The target is a helix-turn-helix domain protein from Desulforamulus, possibly a single domain of the full protein. Its site is a mostly helical surface, with aliphatic and aromatic side chains bordered by charged ones.

Target sequence: MTLAKILGNNLRMIRLSRNLSRKDAAKLVGLSGSYWGYLERGERNPGLDVIEKIAQVFNISPHILFLGDDAEMNLEMGNKIEKLISLGDQHKKFLYKVMEAYFETLNNSKGQ

Starting design, a three-helix minibinder of 68 residues: SDDEFKNKVLDFFQLAKKVPKGEVEASLKALDKGIDQAKKMIKEGDPEGALIALDILKDFRKEVAKRQ

Predicted complex (target, then binder):
Amino acid sequence: MTLAKILGNNLRMIRLSRNLSRKDAAKLVGLSGSYWGYLERGERNPGLDVIEKIAQVFNISPHILFLGDDAEMNLEMGNKIEKLISLGDQHKKFLYKVMEAYFETLNNSKGQ
Amino acid sequence: SDDEFKNKVLDFFQLAKKVPKGEVEASLKALDKGIDQAKKMIKEGDPEGALIALDILKDFRKEVAKRQ
Repeated sequence: MTLAKILGNNLRMIRLSRNLSRKDAAKLVGLSGSYWGYLERGERNPGLDVIEKIAQVFNISPHILFLGDDAEMNLEMGNKIEKLISLGDQHKKFLYKVMEAYFETLNNSKGQ
Repeated sequence: SDDEFKNKVLDFFQLAKKVPKGEVEASLKALDKGIDQAKKMIKEGDPEGALIALDILKDFRKEVAKRQ
């Protein structure tokens, strides 16, 4: 899988995880919707300035955009989250607490 | 909102897949605490949601463990 394909898959997953249309994601970064579509399909090689802007807008480290991912597993995770939401707020609160504890652990290991 | 929650959990899942190797052990410890808490929720009579939450947390742990 090429770096362009890896980047495109990650951009698509980040966009979907934030419930954004291609047009809205592109607008946040200052790109056209059509150019964003090309990026998601791995049909363009963006420059470093575009990559850095995307990372800044979505608050992730740029290298994360190039880690390989399993798109099928990401879709399965989304389905599990939808089912959890349908069962009520107490389960949402539980996962929030776990995620907060996880981030606190990472912050302590990194410092500030 | 439910959309914000979904986005946060998916963001967390993406980050778990990309955890730096130096942080894997701390990440696994944090996830194991959450898994233990989900198991308590099952024993306390709220199994349907707790089982889904446990399944989600086990998927996170599996992805973090791959980073070792």

All structures and binding outcomes here are computed, not measured. Each variant mutates the parent sequence, meaning the best binder so far.

What does F5R/K18M/V19I/L57I do? Binder F5 sits among target I81, L84, I85, K92, L95 and Y96. K18 meets target I64 and L67, V19 grazes target Y102, and L57 lies against target F94, L95 and V98.

Prediction: The variant is expected to be a weaker binder, and it cannot be placed reliably. Putting arginine's charge in a hydrophobic pocket is a plausible cause, though the other mutations may contribute.

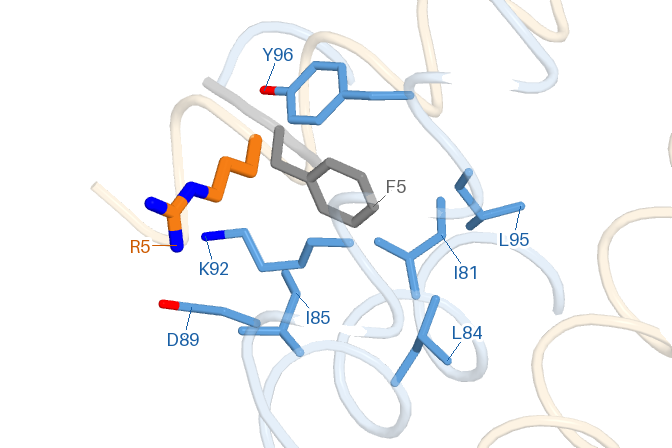
F5R overlaid on the parent's pose near target I81, I85, L95 and Y96, with the old side chain gray, the new one orange and target residues blue. Each close-up shows one of several predicted models, with close polar atoms joined by dashes; the text follows the consensus of the predictions, so the two can differ.

How about N7E/K18A/E63A? Binder N7 has no stable partner, K18 touches target I64 and L67, and E63 touches target M73.

Prediction: The modelled interface holds about level, and the parent stays. A18 meets target M13 and I14, while E7 and A63 make no lasting contact. None of the replaced side chains seems essential.

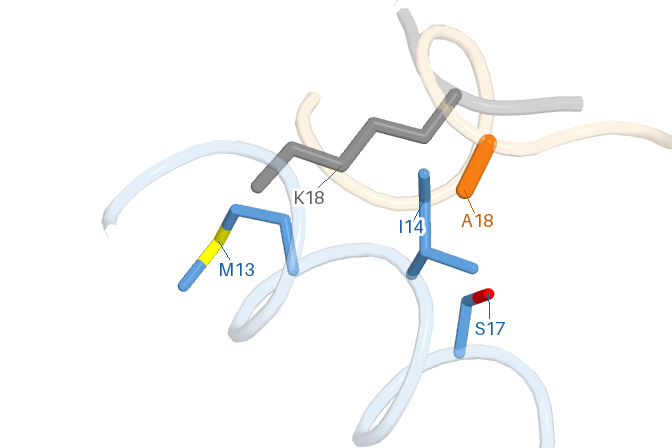
K18A near target M13, I14 and S17, with the parent overlaid on the new pose.

What follows from D2S/K6E/I52E? Binder D2 and K6 form salt bridges with target K92 and E82, respectively, and I52 rests on target K80, K83 and L84.

Prediction: This variant is predicted to bind worse, with no dependable pose. Removing the charge pairs could be responsible, as could charging a packing position.

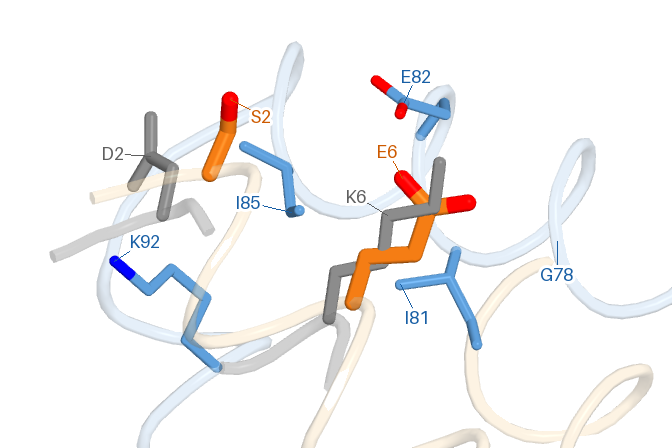
K6E and D2S overlaid on the parent's pose near target E82, I85 and K92.

What does F5K do alone? It puts lysine where the binder's ring nestles between target I81, I85, L95 and Y96.

Prediction: The predicted effect is negative, and the binder's placement becomes uncertain. This single mutation suggests that the pocket needs a hydrophobic occupant.

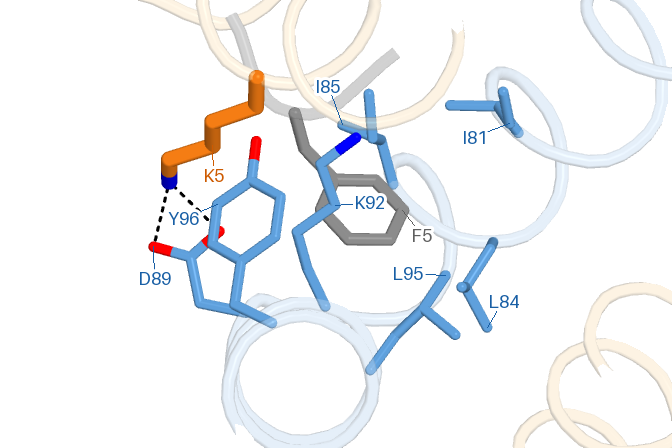
F5K among target I81, L84, I85, L95 and Y96.

And F5R/L15I/D55T? Besides F5 in its pocket, this changes binder L15, which touches target F103, and D55, which pairs with target K80.

Prediction: The modelled interface deteriorates sharply, leaving no trustworthy pose. Charge at position 5 is again suspect, perhaps compounded by removing a salt bridge.

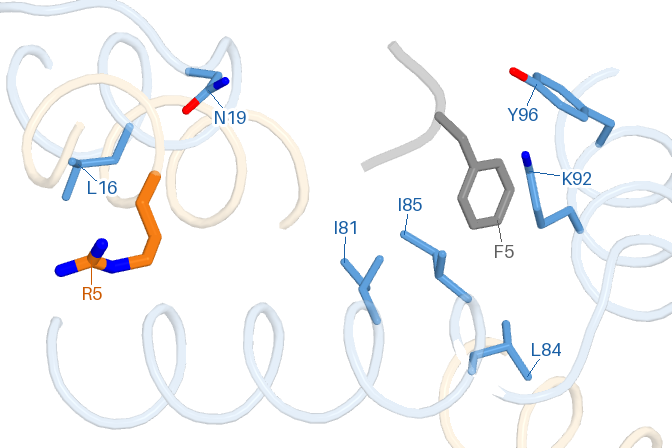
F5R overlaid on the parent's pose near target I81, L84, I85 and Y96.

How does D2V/K17R/G49Q fare? Binder D2 pairs with target K92, K17 hydrogen-bonds to target N74, and G49 skims target L84, L87 and H91.

Prediction: It comes out behind in the prediction. Glutamine may crowd the space glycine leaves, but without a reliable pose the cause remains open.

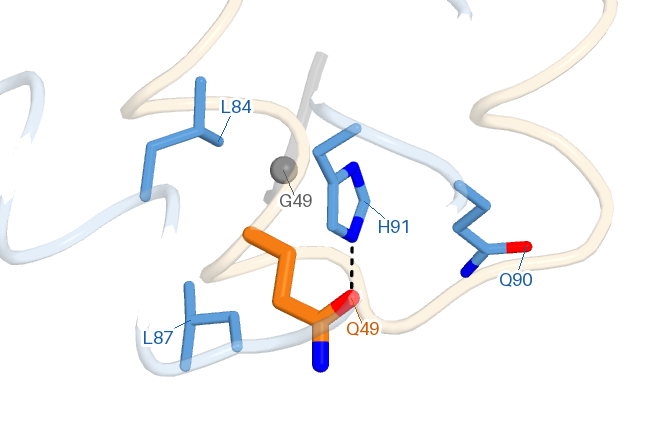
G49Q beside target L84, L87, Q90 and H91.

What happens with V9A/F13L/K18A? Binder V9 contacts target I81 and M99, F13 contacts target M73 and M77, and K18 contacts target I64 and L67.

Prediction: Predicted binding is essentially unchanged, so the starting design remains the parent. A9 keeps target I81, L13 meets target N74 and M77, and A18 has no stable partner. New packing elsewhere, such as binder F60 on target M99, may offset the smaller side chains.

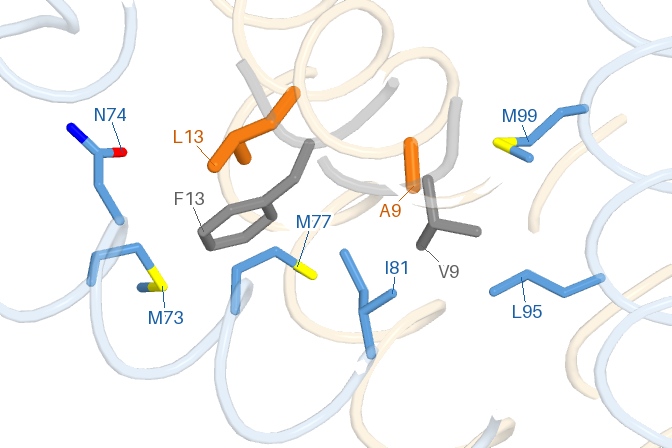
F13L and V9A near target M73, N74, M77, I81 and M99.

What about Q14N, which shortens a binder side chain that only brushes target N74?

Prediction: The modelled interface improves, and Q14N enters the parent sequence. N14 hydrogen-bonds to target N74 and lies against target D69. The shorter side chain probably positions its amide better.

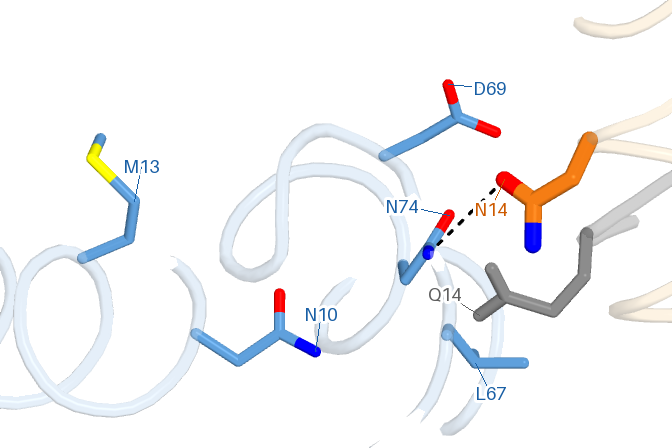
Q14N near target M13, D69 and N74.

What comes of Q37E/K40E/I52V? Binder Q37 leans on target F94, K40 has no regular partner, and I52 touches target K83 and L84.

Prediction: This variant is predicted to bind far better and becomes the parent. E37 meets target A101, V52 keeps the same neighbors, and E40 stays free. Binder A30 also reaches target L106. These modest shifts do not explain so large a gain.

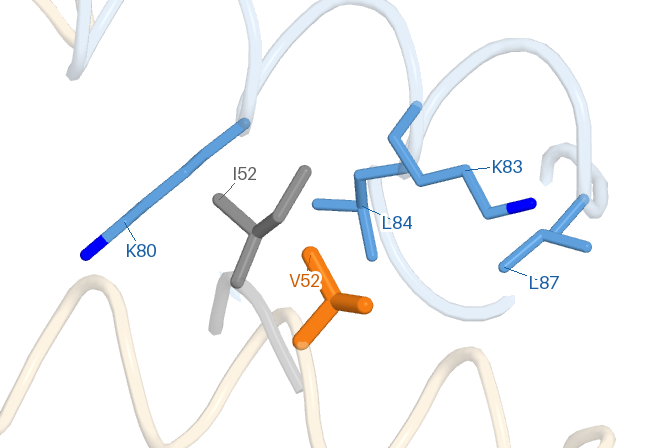
I52V beside target K80, K83, L84 and L87.

How does A16L/V19I/A30V/R67K compare? Binder A16 and V19 lack stable contacts, A30 touches target Y102, T105 and L106, and R67 grazes target I64.

Prediction: It comes out ahead in the prediction, and all four mutations carry forward. L16 packs against target Y102, which I19 brushes. V30 covers target A101, Y102 and T105, while K67 is free. Extra hydrophobic surface around the tyrosine may be what helps.

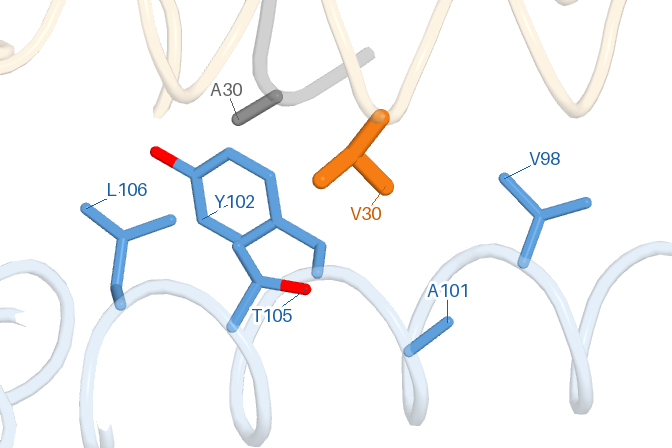
A30V near target A101, Y102, T105 and L106.

What does K17R/S27H/V52N bring? Binder K17 skims target D70, M73 and N74, S27 hydrogen-bonds to target Y102, and V52 rests on target K83 and L84.

Prediction: The predicted effect is strongly negative. Yet R17 hydrogen-bonds to target N74, H27 to target Y102, and N52 to the backbone of target L84. Such bonds may not repay the cost of stripping water from polar groups, particularly at position 52.

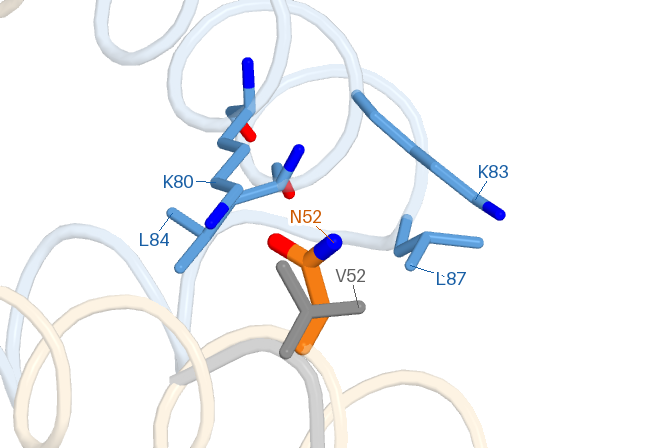
V52N beside target K83, L84 and L87.

What about K18F/S27L/V52L? Binder K18 hydrogen-bonds to target N10 and S27 to target Y102, while V52 sits against target K83 and L84.

Prediction: This is expected to be a stronger binder, and it becomes the parent. F18 settles among target N10, M13, I14 and I64, with backbone hydrogen bonds to target S17 and R18. L27 stays on target Y102, and L52 adds target K80. Broader hydrophobic packing likely outweighs the lost side-chain hydrogen bonds.

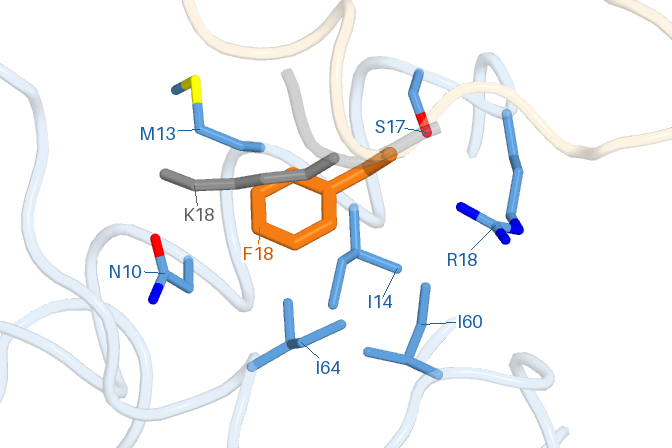
K18F among target N10, M13, I14, S17, R18 and I64.

Where does D11Y/F18L/I19L/P20Q lead? Binder D11 forms a salt bridge with target R12, and F18 fills the patch around target M13. I19 touches target Y102, and P20 touches target R18.

Prediction: The variant falls far behind in the prediction. Y11 touches target R12 without the salt bridge, L18 and Q20 hardly reach their neighbors, and L19 keeps target Y102. Looser packing and the missing charge pair may both matter.

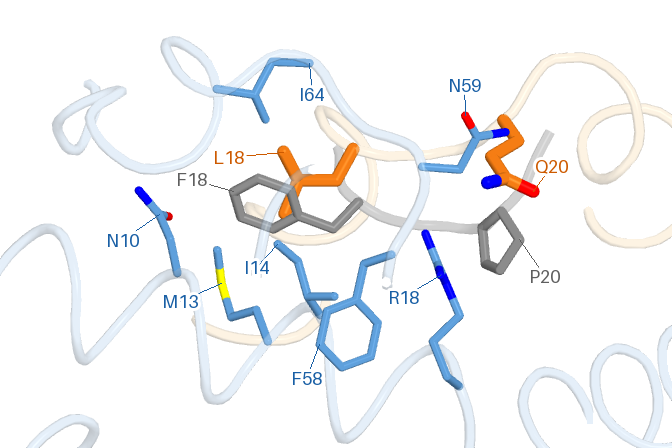
F18L and P20Q near target M13, I14, R18 and I64.

How does E23F/L27P/L52I do? Binder E23 touches target L106 and hydrogen-bonds to target S109. L27 lies on target Y102, and L52 on target K80, K83 and L84.

Prediction: It is predicted to bind much worse. F23 keeps target L106 but loses the hydrogen bond, P27 scarcely meets target Y102, and I52 trades target K80 for L87. Proline may disturb the binder's second helix, though its effect is not isolated.

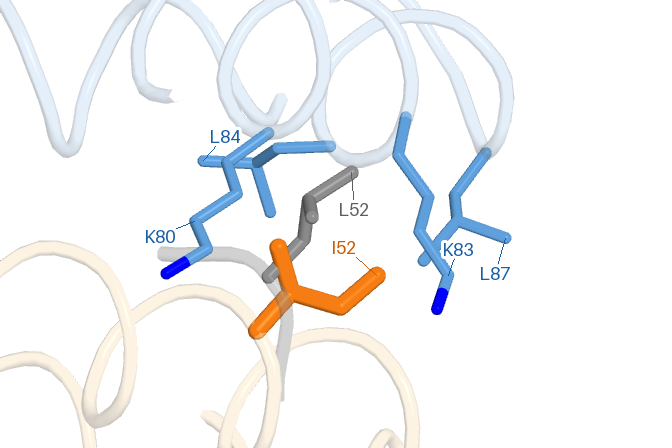
L52I beside target K80, K83, L84 and L87.

And V30L/L31I/E37M? Binder V30 touches target A101, L31 grazes target V98, and E37 rests on target F94 while pairing with target K97.

Prediction: The modelled interface deteriorates. L30 adds target Y102, I31 makes no lasting contact, and M37 keeps target F94. Losing the salt bridge may cost more than the new packing returns.

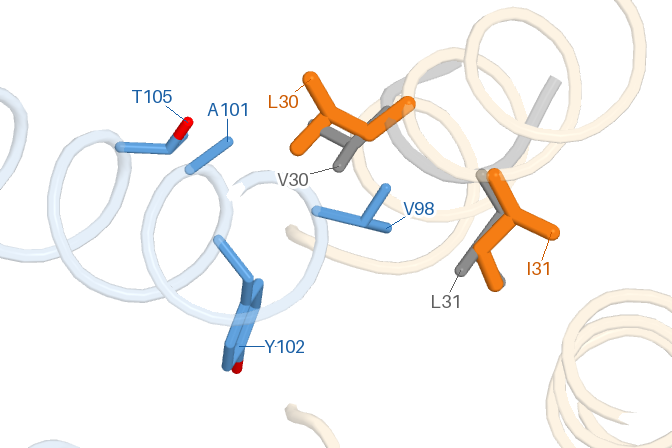
V30L and L31I near target V98, A101, Y102 and T105.

What does K17E do, given that binder K17 now forms a salt bridge with target D69?

Prediction: A far weaker binder is expected. E17 finds no stable partner, and binder N14 loses its hydrogen bond to target N74. The target's acidic loop probably repels the glutamate.

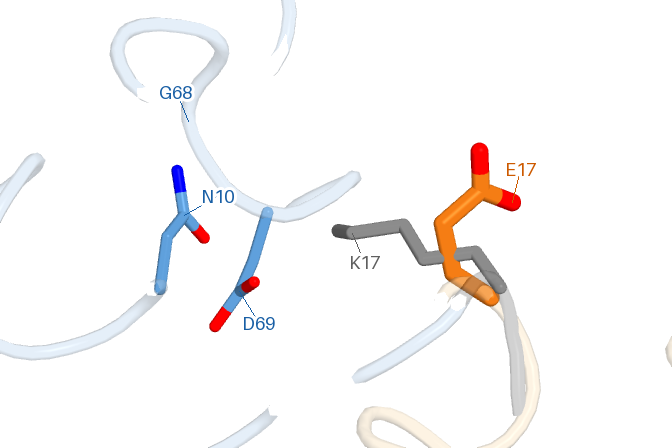
K17E near target N10, G68 and D69.

What happens with F18K, which restores lysine where the binder's ring contacts target N10, M13, I14 and I64?

Prediction: The predicted effect is negative. K18 holds no lasting contact, and binder D11 and N14 both let go of target M13. This single reversal suggests that the ring anchors its neighbors too.

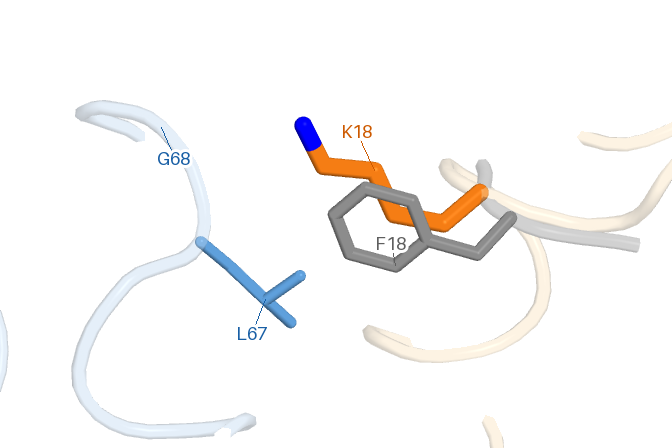
F18K near target L67 and G68, with the parent overlaid on the new pose.

The best design overall carries Q14N/A16L/K18F/V19I/S27L/A30V/Q37E/K40E/I52L/R67K. It is predicted to bind far better than the start, with a confidently modelled interface.

Final sequence: SDDEFKNKVLDFFNLLKFIPKGEVEALLKVLDKGIDEAKEMIKEGDPEGALLALDILKDFRKEVAKKQ

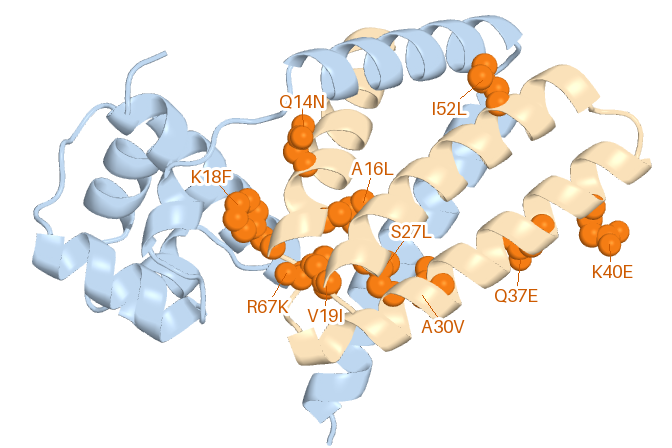
The final complex, with the target pale blue, the binder pale orange and side chains that differ from the start as orange spheres.

For this target, the predictions favor aromatic anchors at both ends of the binder's first helix: F5 among target I81, I85, L95 and Y96, and F18 against target M13, I14 and I64. Hydrophobic side chains carry much of the rest, with binder F12, I19 and L27 around target Y102, L52 on target L84, and I56 and L57 on target L95, although none is tested alone.

Around this core, the predictions favor matched polar groups. The clearest are a short amide at binder position 14 for target N74 and lysine at 17 for target D69. Acids at binder positions 11 and 37, facing target R12 and K97, have less direct support. The predictions argue against positive charge at either anchor and an acid at position 17, and more tentatively against polar residues at 52 or proline within the second helix.